Target sequence: MISIPSPSPPRAARPLFLSRVPAGFPSPADDYVECSLDLNEHLIAHREATFFVRVKGHSMTGAGIRDGDLLVVDRSLEAGDGDIVVAVVDGELTVKRLSRRGGTVRLLPESPGCEPIEFKDGQELTVWGVVTSVIHRVK

Starting binder sequence: RRRRRDADATFELILGQDFDDAEPDFSYEDGNLVARVEAERGRLYVYFRRLDDDDDEDDRASAARLLDAIYAALFGGDPQRIRVR

A model of the two together, with the target as the first chain:
Amino acid sequence: MISIPSPSPPRAARPLFLSRVPAGFPSPADDYVECSLDLNEHLIAHREATFFVRVKGHSMTGAGIRDGDLLVVDRSLEAGDGDIVVAVVDGELTVKRLSRRGGTVRLLPESPGCEPIEFKDGQELTVWGVVTSVIHRVK
Amino acid sequence: RRRRRDADATFELILGQDFDDAEPDFSYEDGNLVARVEAERGRLYVYFRRLDDDDDEDDRASAARLLDAIYAALFGGDPQRIRVR
Repeated sequence: MISIPSPSPPRAARPLFLSRVPAGFPSPADDYVECSLDLNEHLIAHREATFFVRVKGHSMTGAGIRDGDLLVVDRSLEAGDGDIVVAVVDGELTVKRLSRRGGTVRLLPESPGCEPIEFKDGQELTVWGVVTSVIHRVK
Repeated sequence: RRRRRDADATFELILGQDFDDAEPDFSYEDGNLVARVEAERGRLYVYFRRLDDDDDEDDRASAARLLDAIYAALFGGDPQRIRVR
């Protein structure tokens, strides 16, 4: 029997709120909350259909996606022309730009020296989801 | 003597739902390939390994089936398919 362990969601559900009180004006922190930001709600349009994938590799640097970035991926979106997708190619998960033009289907890298992947009649492209956001840590 | 497993993972997923703690790891096998899924504090680490060192033309098909099995285990059902005419 195979069971899937129970992961917890990331701790981005409640970002810290900044106090707006100048030095010397005491107030409780709750009194100074101007807005509440739940990063999951801010970044995620369809919570139940969204997962995150860590990027390995450099084939999408021209699209601003770097090795180590975290992708926000939505399984509920129908993949269309120009979308960046997480797809299965040759038994590997990969991140590419989908081209659906003129009846042709291609997966396009966004890096010099990387070749497009073309799909012929009768072939089937498997898409895990559409990338809606990229989270890039600058430190 | 041991490396961190997240350094060797083929890919990492972060999911928004709890998993059953009855078995912390699971694996799928197809042909010459093993896909192992490990969970740690809300992160899933997926590893692919060959059972022997020989390249096999069936390995790509096995890997695709393993990915389908992982998708079904994590999300229920099948991923989107785009058929080329």

The target is the autoproteolytic subunit of bacterial translesion DNA polymerase V, and the design is an 85-residue minibinder. At the site, the binder's first strand pairs with target Phe52 and Arg54, its last strand runs along target Gly122 to Val127, and its helix lies against target Val88, Gly91 and Trp128. All effects on binding are estimated from modeled structures, without experimental testing. Mutations are always in the binder, and the baseline is the best design so far.

Round 1 puts glutamine in place of Glu23, valine in place of Tyr71 and isoleucine in place of Phe75, shifting predicted binding very unfavorably. In the baseline, helix residues Tyr71 and Phe75 rest against target Arg75 and Trp128. Smaller side chains may cover this patch poorly, but the variant has no reliable pose to check.

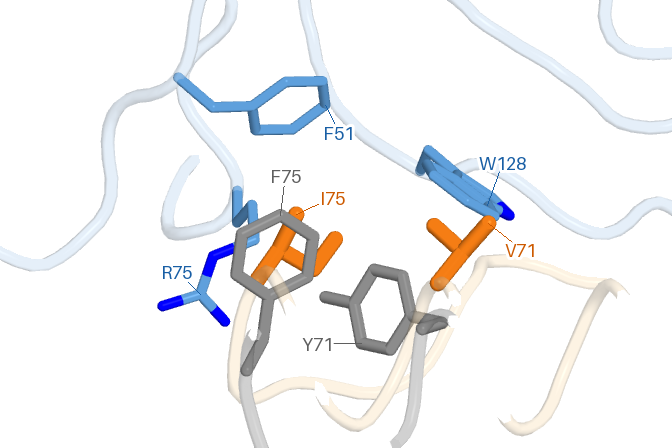
Val71 and Ile75 (orange) and the old side chains (gray), overlaid on the earlier pose by target Phe51, Arg75 and Trp128 (blue). These views use one predicted model apiece and draw its polar contacts as dashes; the text follows the consensus of the predictions, so the two can differ.

In round 2, the form with serine in place of Phe26 and arginine in place of both Leu67 and Gln80 is predicted to perform far worse than the baseline. No dependable complex emerges. Leu67 normally meets target Val88 and Trp128, where a charge could be costly, though the mutations are not separated.

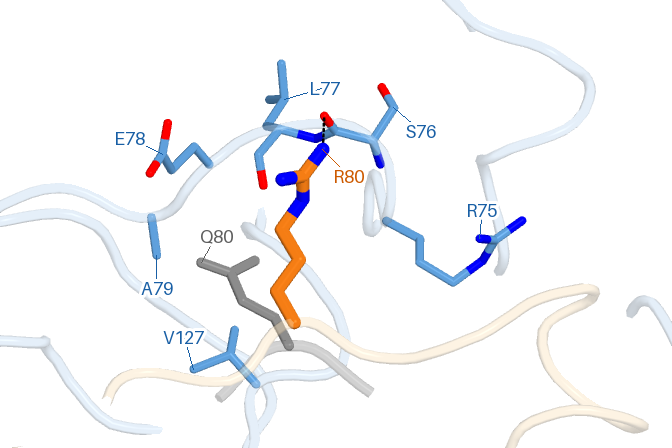
Arginine in place of Gln80, near target Leu77, Ala79 and Val127.

Round 3 assesses serine in place of Leu13, glutamine in place of Ala63 and histidine in place of Arg85, and modeled binding is far weaker than the baseline's. The variant's placement is uncertain. Small, polar serine plausibly gives up the hydrophobic contact between first-strand Leu13 and target Phe51.

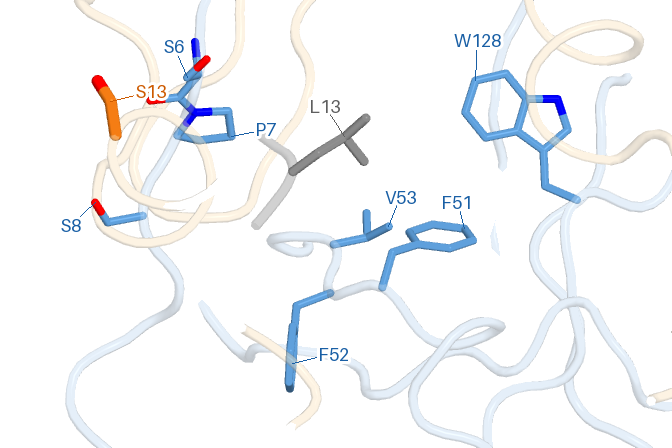
Serine in place of Leu13, overlaid on the earlier pose near target Phe51, Val53 and Trp128.

Round 4 evaluates serine in place of Thr10, proline in place of Ala39 and arginine in place of Gln80, which hurt predicted binding. Gln80 hydrogen-bonds to the backbone of target Leu77 and Ala79, whereas arginine reaches that of target Arg75 and Ser76. The binder shifts, and although Phe11 gains packing, Glu12 loses its salt bridge to target Arg54 and Ile14 its packing against target Phe52.

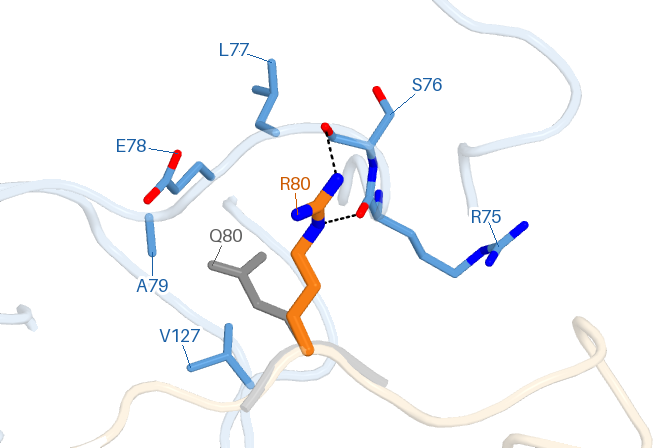
Arginine in place of Gln80, beside target Arg75, Ser76, Leu77 and Ala79.

In round 5, methionine in place of Phe75, leucine in place of Arg81 and glutamine in place of Arg85 shift computed binding sharply for the worse. The model settles on no clear pose. Leucine cannot reproduce Arg81's hydrogen bond to target Thr126, and methionine lacks the ring that meets target Phe51; either could matter.

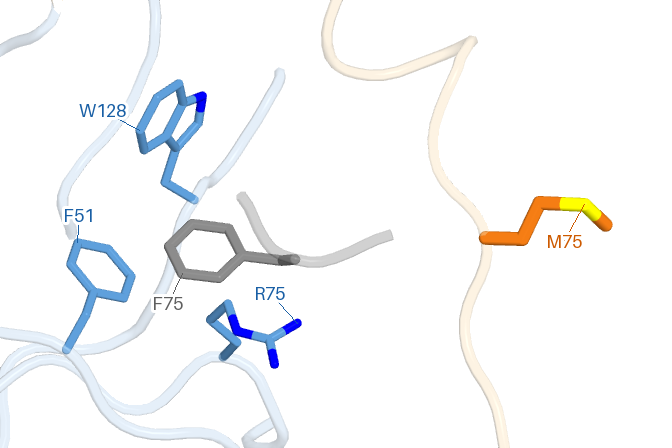
Methionine in place of Phe75, overlaid on the earlier pose by target Phe51, Arg75 and Trp128.

The round 6 form, with glutamate in place of Leu13, glutamine in place of Ala39 and threonine in place of Gly42, performs far below the baseline in prediction. The binder docks differently and position 13 leaves target Phe51, probably because a carboxylate suits that nonpolar surface poorly.

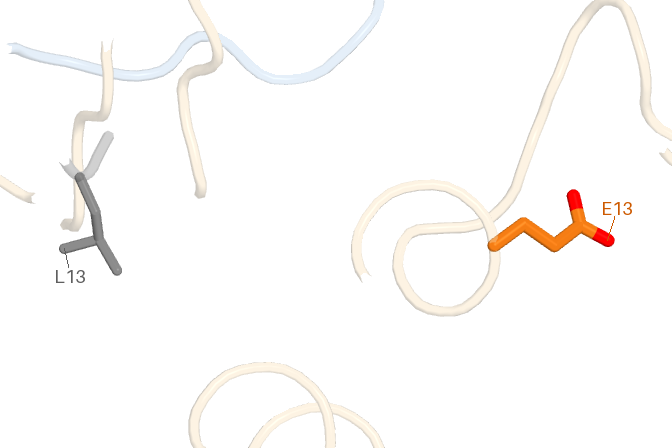
Glutamate in place of Leu13, with the old binder overlaid on the new pose.

Round 7 assesses tryptophan in place of Phe19, lysine in place of Phe75 and leucine in place of Gln80, and expected binding is much weaker than the baseline's. No trustworthy pose is available, but lysine replaces an aromatic contact with a like charge near target Arg75, and leucine cannot make Gln80's side-chain hydrogen bonds.

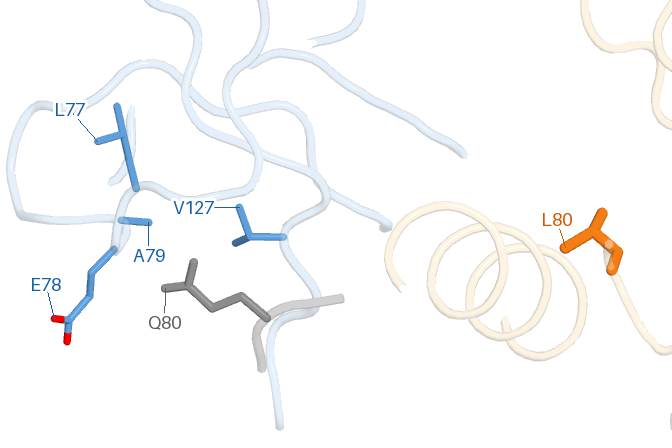
Leucine in place of Gln80, overlaid on the earlier pose near target Leu77, Ala79 and Val127.

Round 8 evaluates methionine in place of Leu13, threonine in place of Gln17 and tyrosine in place of Phe75, which neither help nor hurt predicted binding appreciably. Met13 stays against target Phe51 and adds target Trp128, while Tyr75 keeps only target Arg75. The gain and loss may cancel.

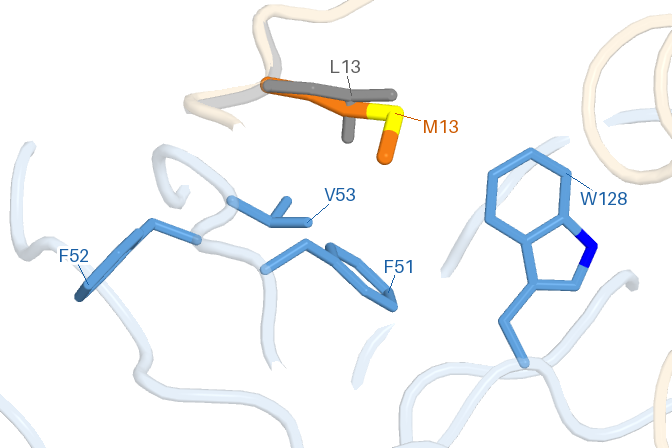
Methionine in place of Leu13 near target Phe51 and Trp128, with the old binder overlaid on the new pose.

In round 9, alanine in place of Phe19, aspartate in place of Glu23 and isoleucine in place of Val84 leave modeled binding about where it was. Ile84, branched and hydrophobic like valine, preserves the strand pairing and the packing against target Val105 and Phe119. It adds packing against target Gln123, while Arg83 loses its salt bridge to target Glu124.

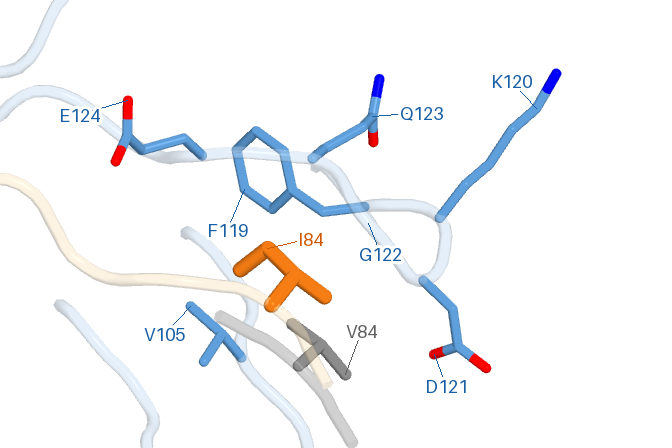
Isoleucine in place of Val84, by target Val105, Phe119 and Gln123.

The round 10 form, with leucine in place of Phe11, alanine in place of Gly16 and glutamate in place of Arg60, is predicted to be on a par with the baseline. Leu11 still meets target Leu93, and Ala16 gains target Phe52 and a backbone hydrogen bond to target Arg14. Repulsion between Glu60 and target Asp90 may offset these additions.

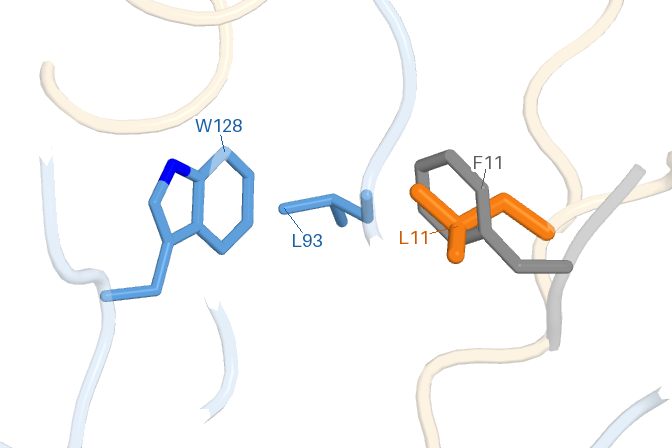
Leucine in place of Phe11, near target Leu93 and Trp128.

Round 11 assesses isoleucine in place of Leu15, glutamine in place of Gly42 and leucine in place of Ala73, and computed binding is weaker than that of the baseline, still the starting design. Ile15 now pairs with the backbone of target Arg54 and Lys56, while Ile14 stops packing against target Phe52 and Leu70. This suggests the strand slips into a poorer alignment.

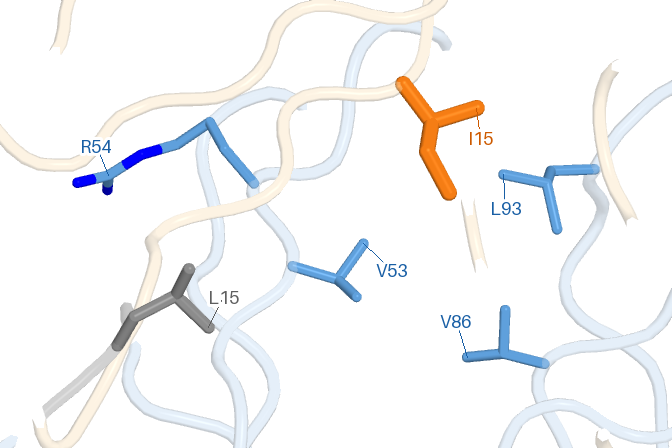
Isoleucine in place of Leu15 near target Val53, Arg54 and Leu93, with the old binder overlaid on the new pose.

Round 12 evaluates proline in place of Gly16, alanine in place of Arg60 and histidine in place of Leu67, which help predicted binding. Proline lies against target Thr50 and Phe52, where glycine had no lasting contact, and may stiffen the loop. His67 keeps leucine's partners and adds target Gly91 and Leu93, while Ala60 stays against target Asp90. Credit cannot be divided, and all three enter the baseline.

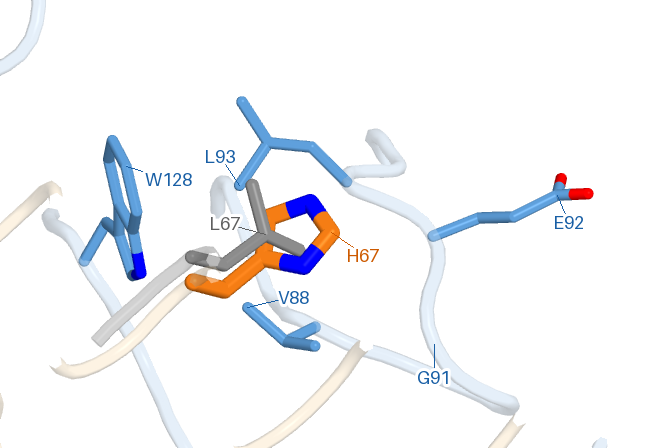
Histidine in place of Leu67, among target Val88, Gly91, Glu92, Leu93 and Trp128.

In round 13, valine in place of both Thr10 and Leu13, with leucine in place of Ile14, shifts modeled binding unfavorably. Leu14 retains isoleucine's contacts, but the shorter Val13 misses target Val53, which Leu13 reaches in this baseline. Pro16 also leaves target Phe52, so thinner packing is a likely cause.

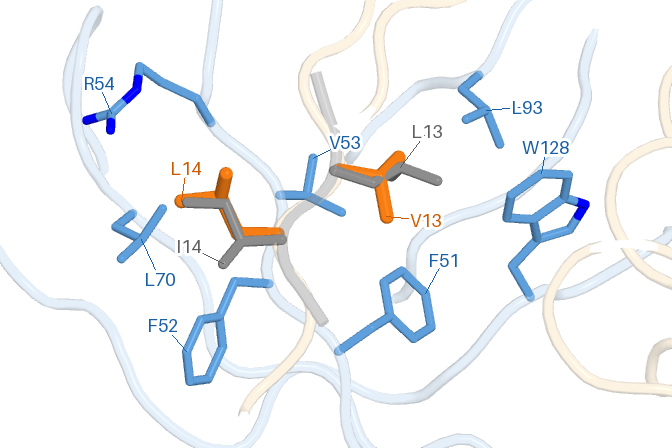
Valine in place of Leu13 and leucine in place of Ile14, by target Phe51, Phe52, Val53 and Leu70.

The round 14 form, with asparagine in place of Leu15, lysine in place of Pro16 and proline in place of Ala63, is expected to bind far worse than the baseline. Position 16 lets go of target Thr50 and Phe52, and backbone bonds to target Arg54 and Lys56 disappear, suggesting the first strand peels away. Pro63 still touches target Gly91 but may strain the helix.

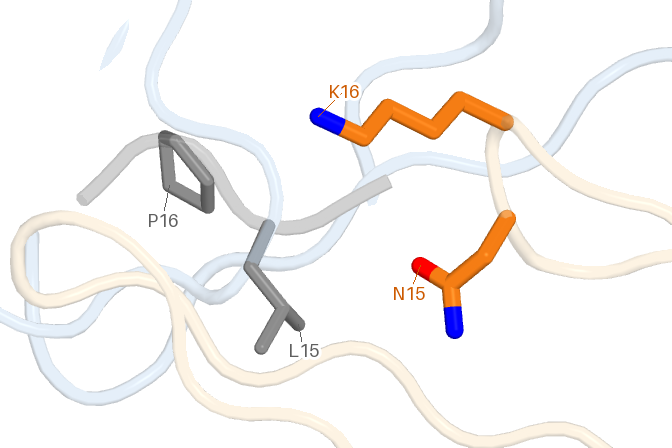
Asparagine in place of Leu15 and lysine in place of Pro16, with the old binder overlaid on the new pose.

Round 15 assesses phenylalanine in place of Leu13, tyrosine in place of Ile70 and histidine in place of Arg83, and predicted binding is far weaker than the baseline's. The rings might crowd target Phe51 and Trp128, and histidine is unlikely to keep the salt bridge to target Glu124. Without a credible pose, both ideas remain conjecture.

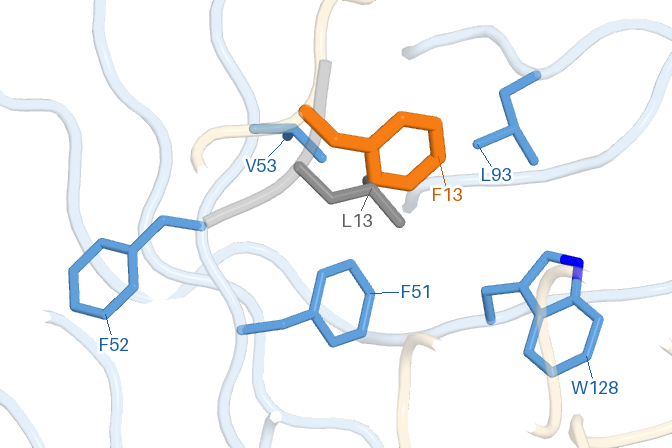
Phenylalanine in place of Leu13, near target Phe51, Val53 and Trp128.

Round 16 evaluates alanine in place of Thr10, arginine in place of Ala63 and glutamate in place of Gly77, which help computed binding. From the helix, Arg63 hydrogen-bonds to the backbone of target Gly91, and loop residue Glu77 forms a salt bridge with target Arg75. These gains may outweigh losing Tyr71's hydrogen bond to that arginine and Phe75's contact with target Trp128. All three mutations carry forward.

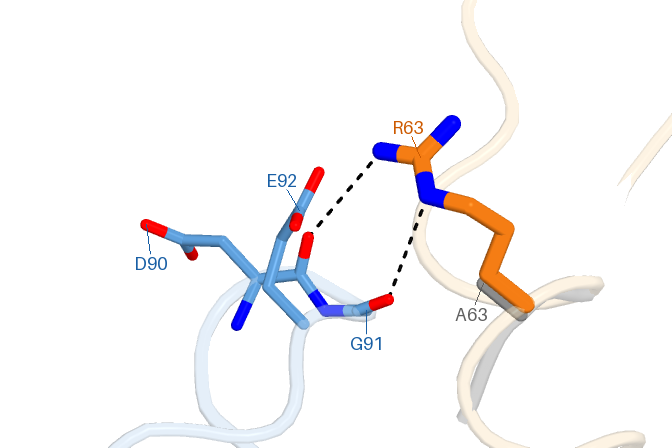
Arginine in place of Ala63, beside target Asp90, Gly91 and Glu92.

In round 17, tyrosine in place of Phe11, valine in place of Tyr71 and aspartate in place of Arg83 shift predicted binding very unfavorably. The binder cannot be placed with confidence. Possible causes are a hydroxyl against nonpolar target Leu93, lost aromatic cover over target Trp128, and a like charge near target Glu124.

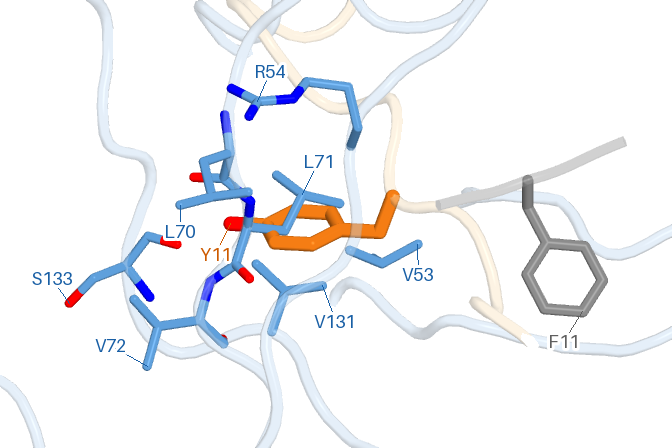
Tyrosine in place of Phe11, overlaid on the earlier pose with target Val53, Arg54 and Leu70.

The round 18 form, with glycine in place of Asp6, proline in place of Ala9 and phenylalanine in place of Tyr45, performs about as well as the baseline in prediction and is not kept. Position 9 holds target Lys56 through a backbone hydrogen bond, which proline preserves. Leu13 gains contact with target Trp128 without evident benefit.

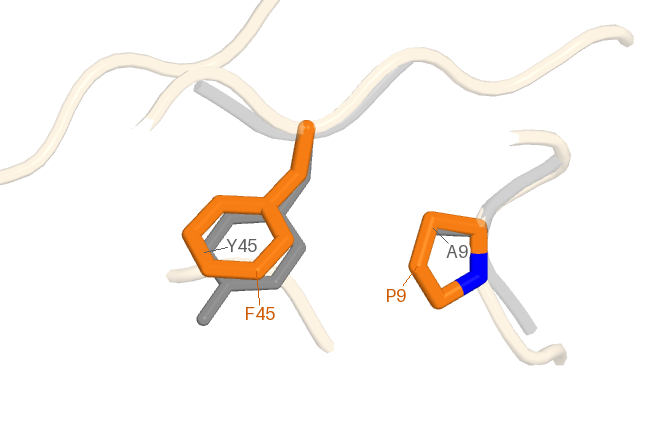
Proline in place of Ala9 and phenylalanine in place of Tyr45.

The best design comes from round 16. It carries Ala10, Pro16, Ala60, Arg63, His67 and Glu77, has a confidently modeled interface, and is predicted to bind better than the start.

Final binder sequence: RRRRRDADAAFELILPQDFDDAEPDFSYEDGNLVARVEAERGRLYVYFRRLDDDDDEDDAASRARLHDAIYAALFGEDPQRIRVR

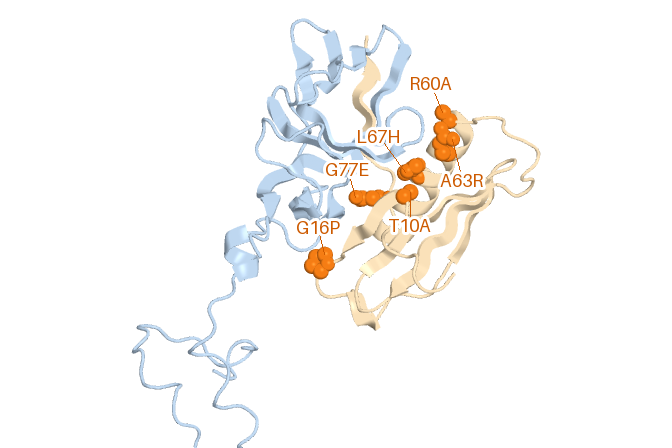
The final complex, with the target pale blue, the binder pale orange and side chains changed from the start as orange spheres.

The predictions favor a binder that pairs a strand with each side of the site and covers the surface between with a helix. The first strand wants hydrophobic side chains at 11, 13 and 14, facing target Leu93, Phe51 and Phe52 respectively, with leucine or perhaps methionine at 13 and an acidic residue at 12 for target Arg54. The last strand is best served by hydrogen-bonding Gln80 and Arg81 and branched hydrophobic residues at 82 and 84. The helix favors aromatic rings at 71 and 75.

Improvements come in groups: Pro16 and His67 add packing, while Arg63 and Glu77 add polar contacts with target Gly91 and Arg75. Although no mutation is tested alone, the predictions argue against polar, shorter or aromatic side chains at 13, removing the rings at 71 or 75, replacing Gln80, and loop changes that pull the first strand out of alignment.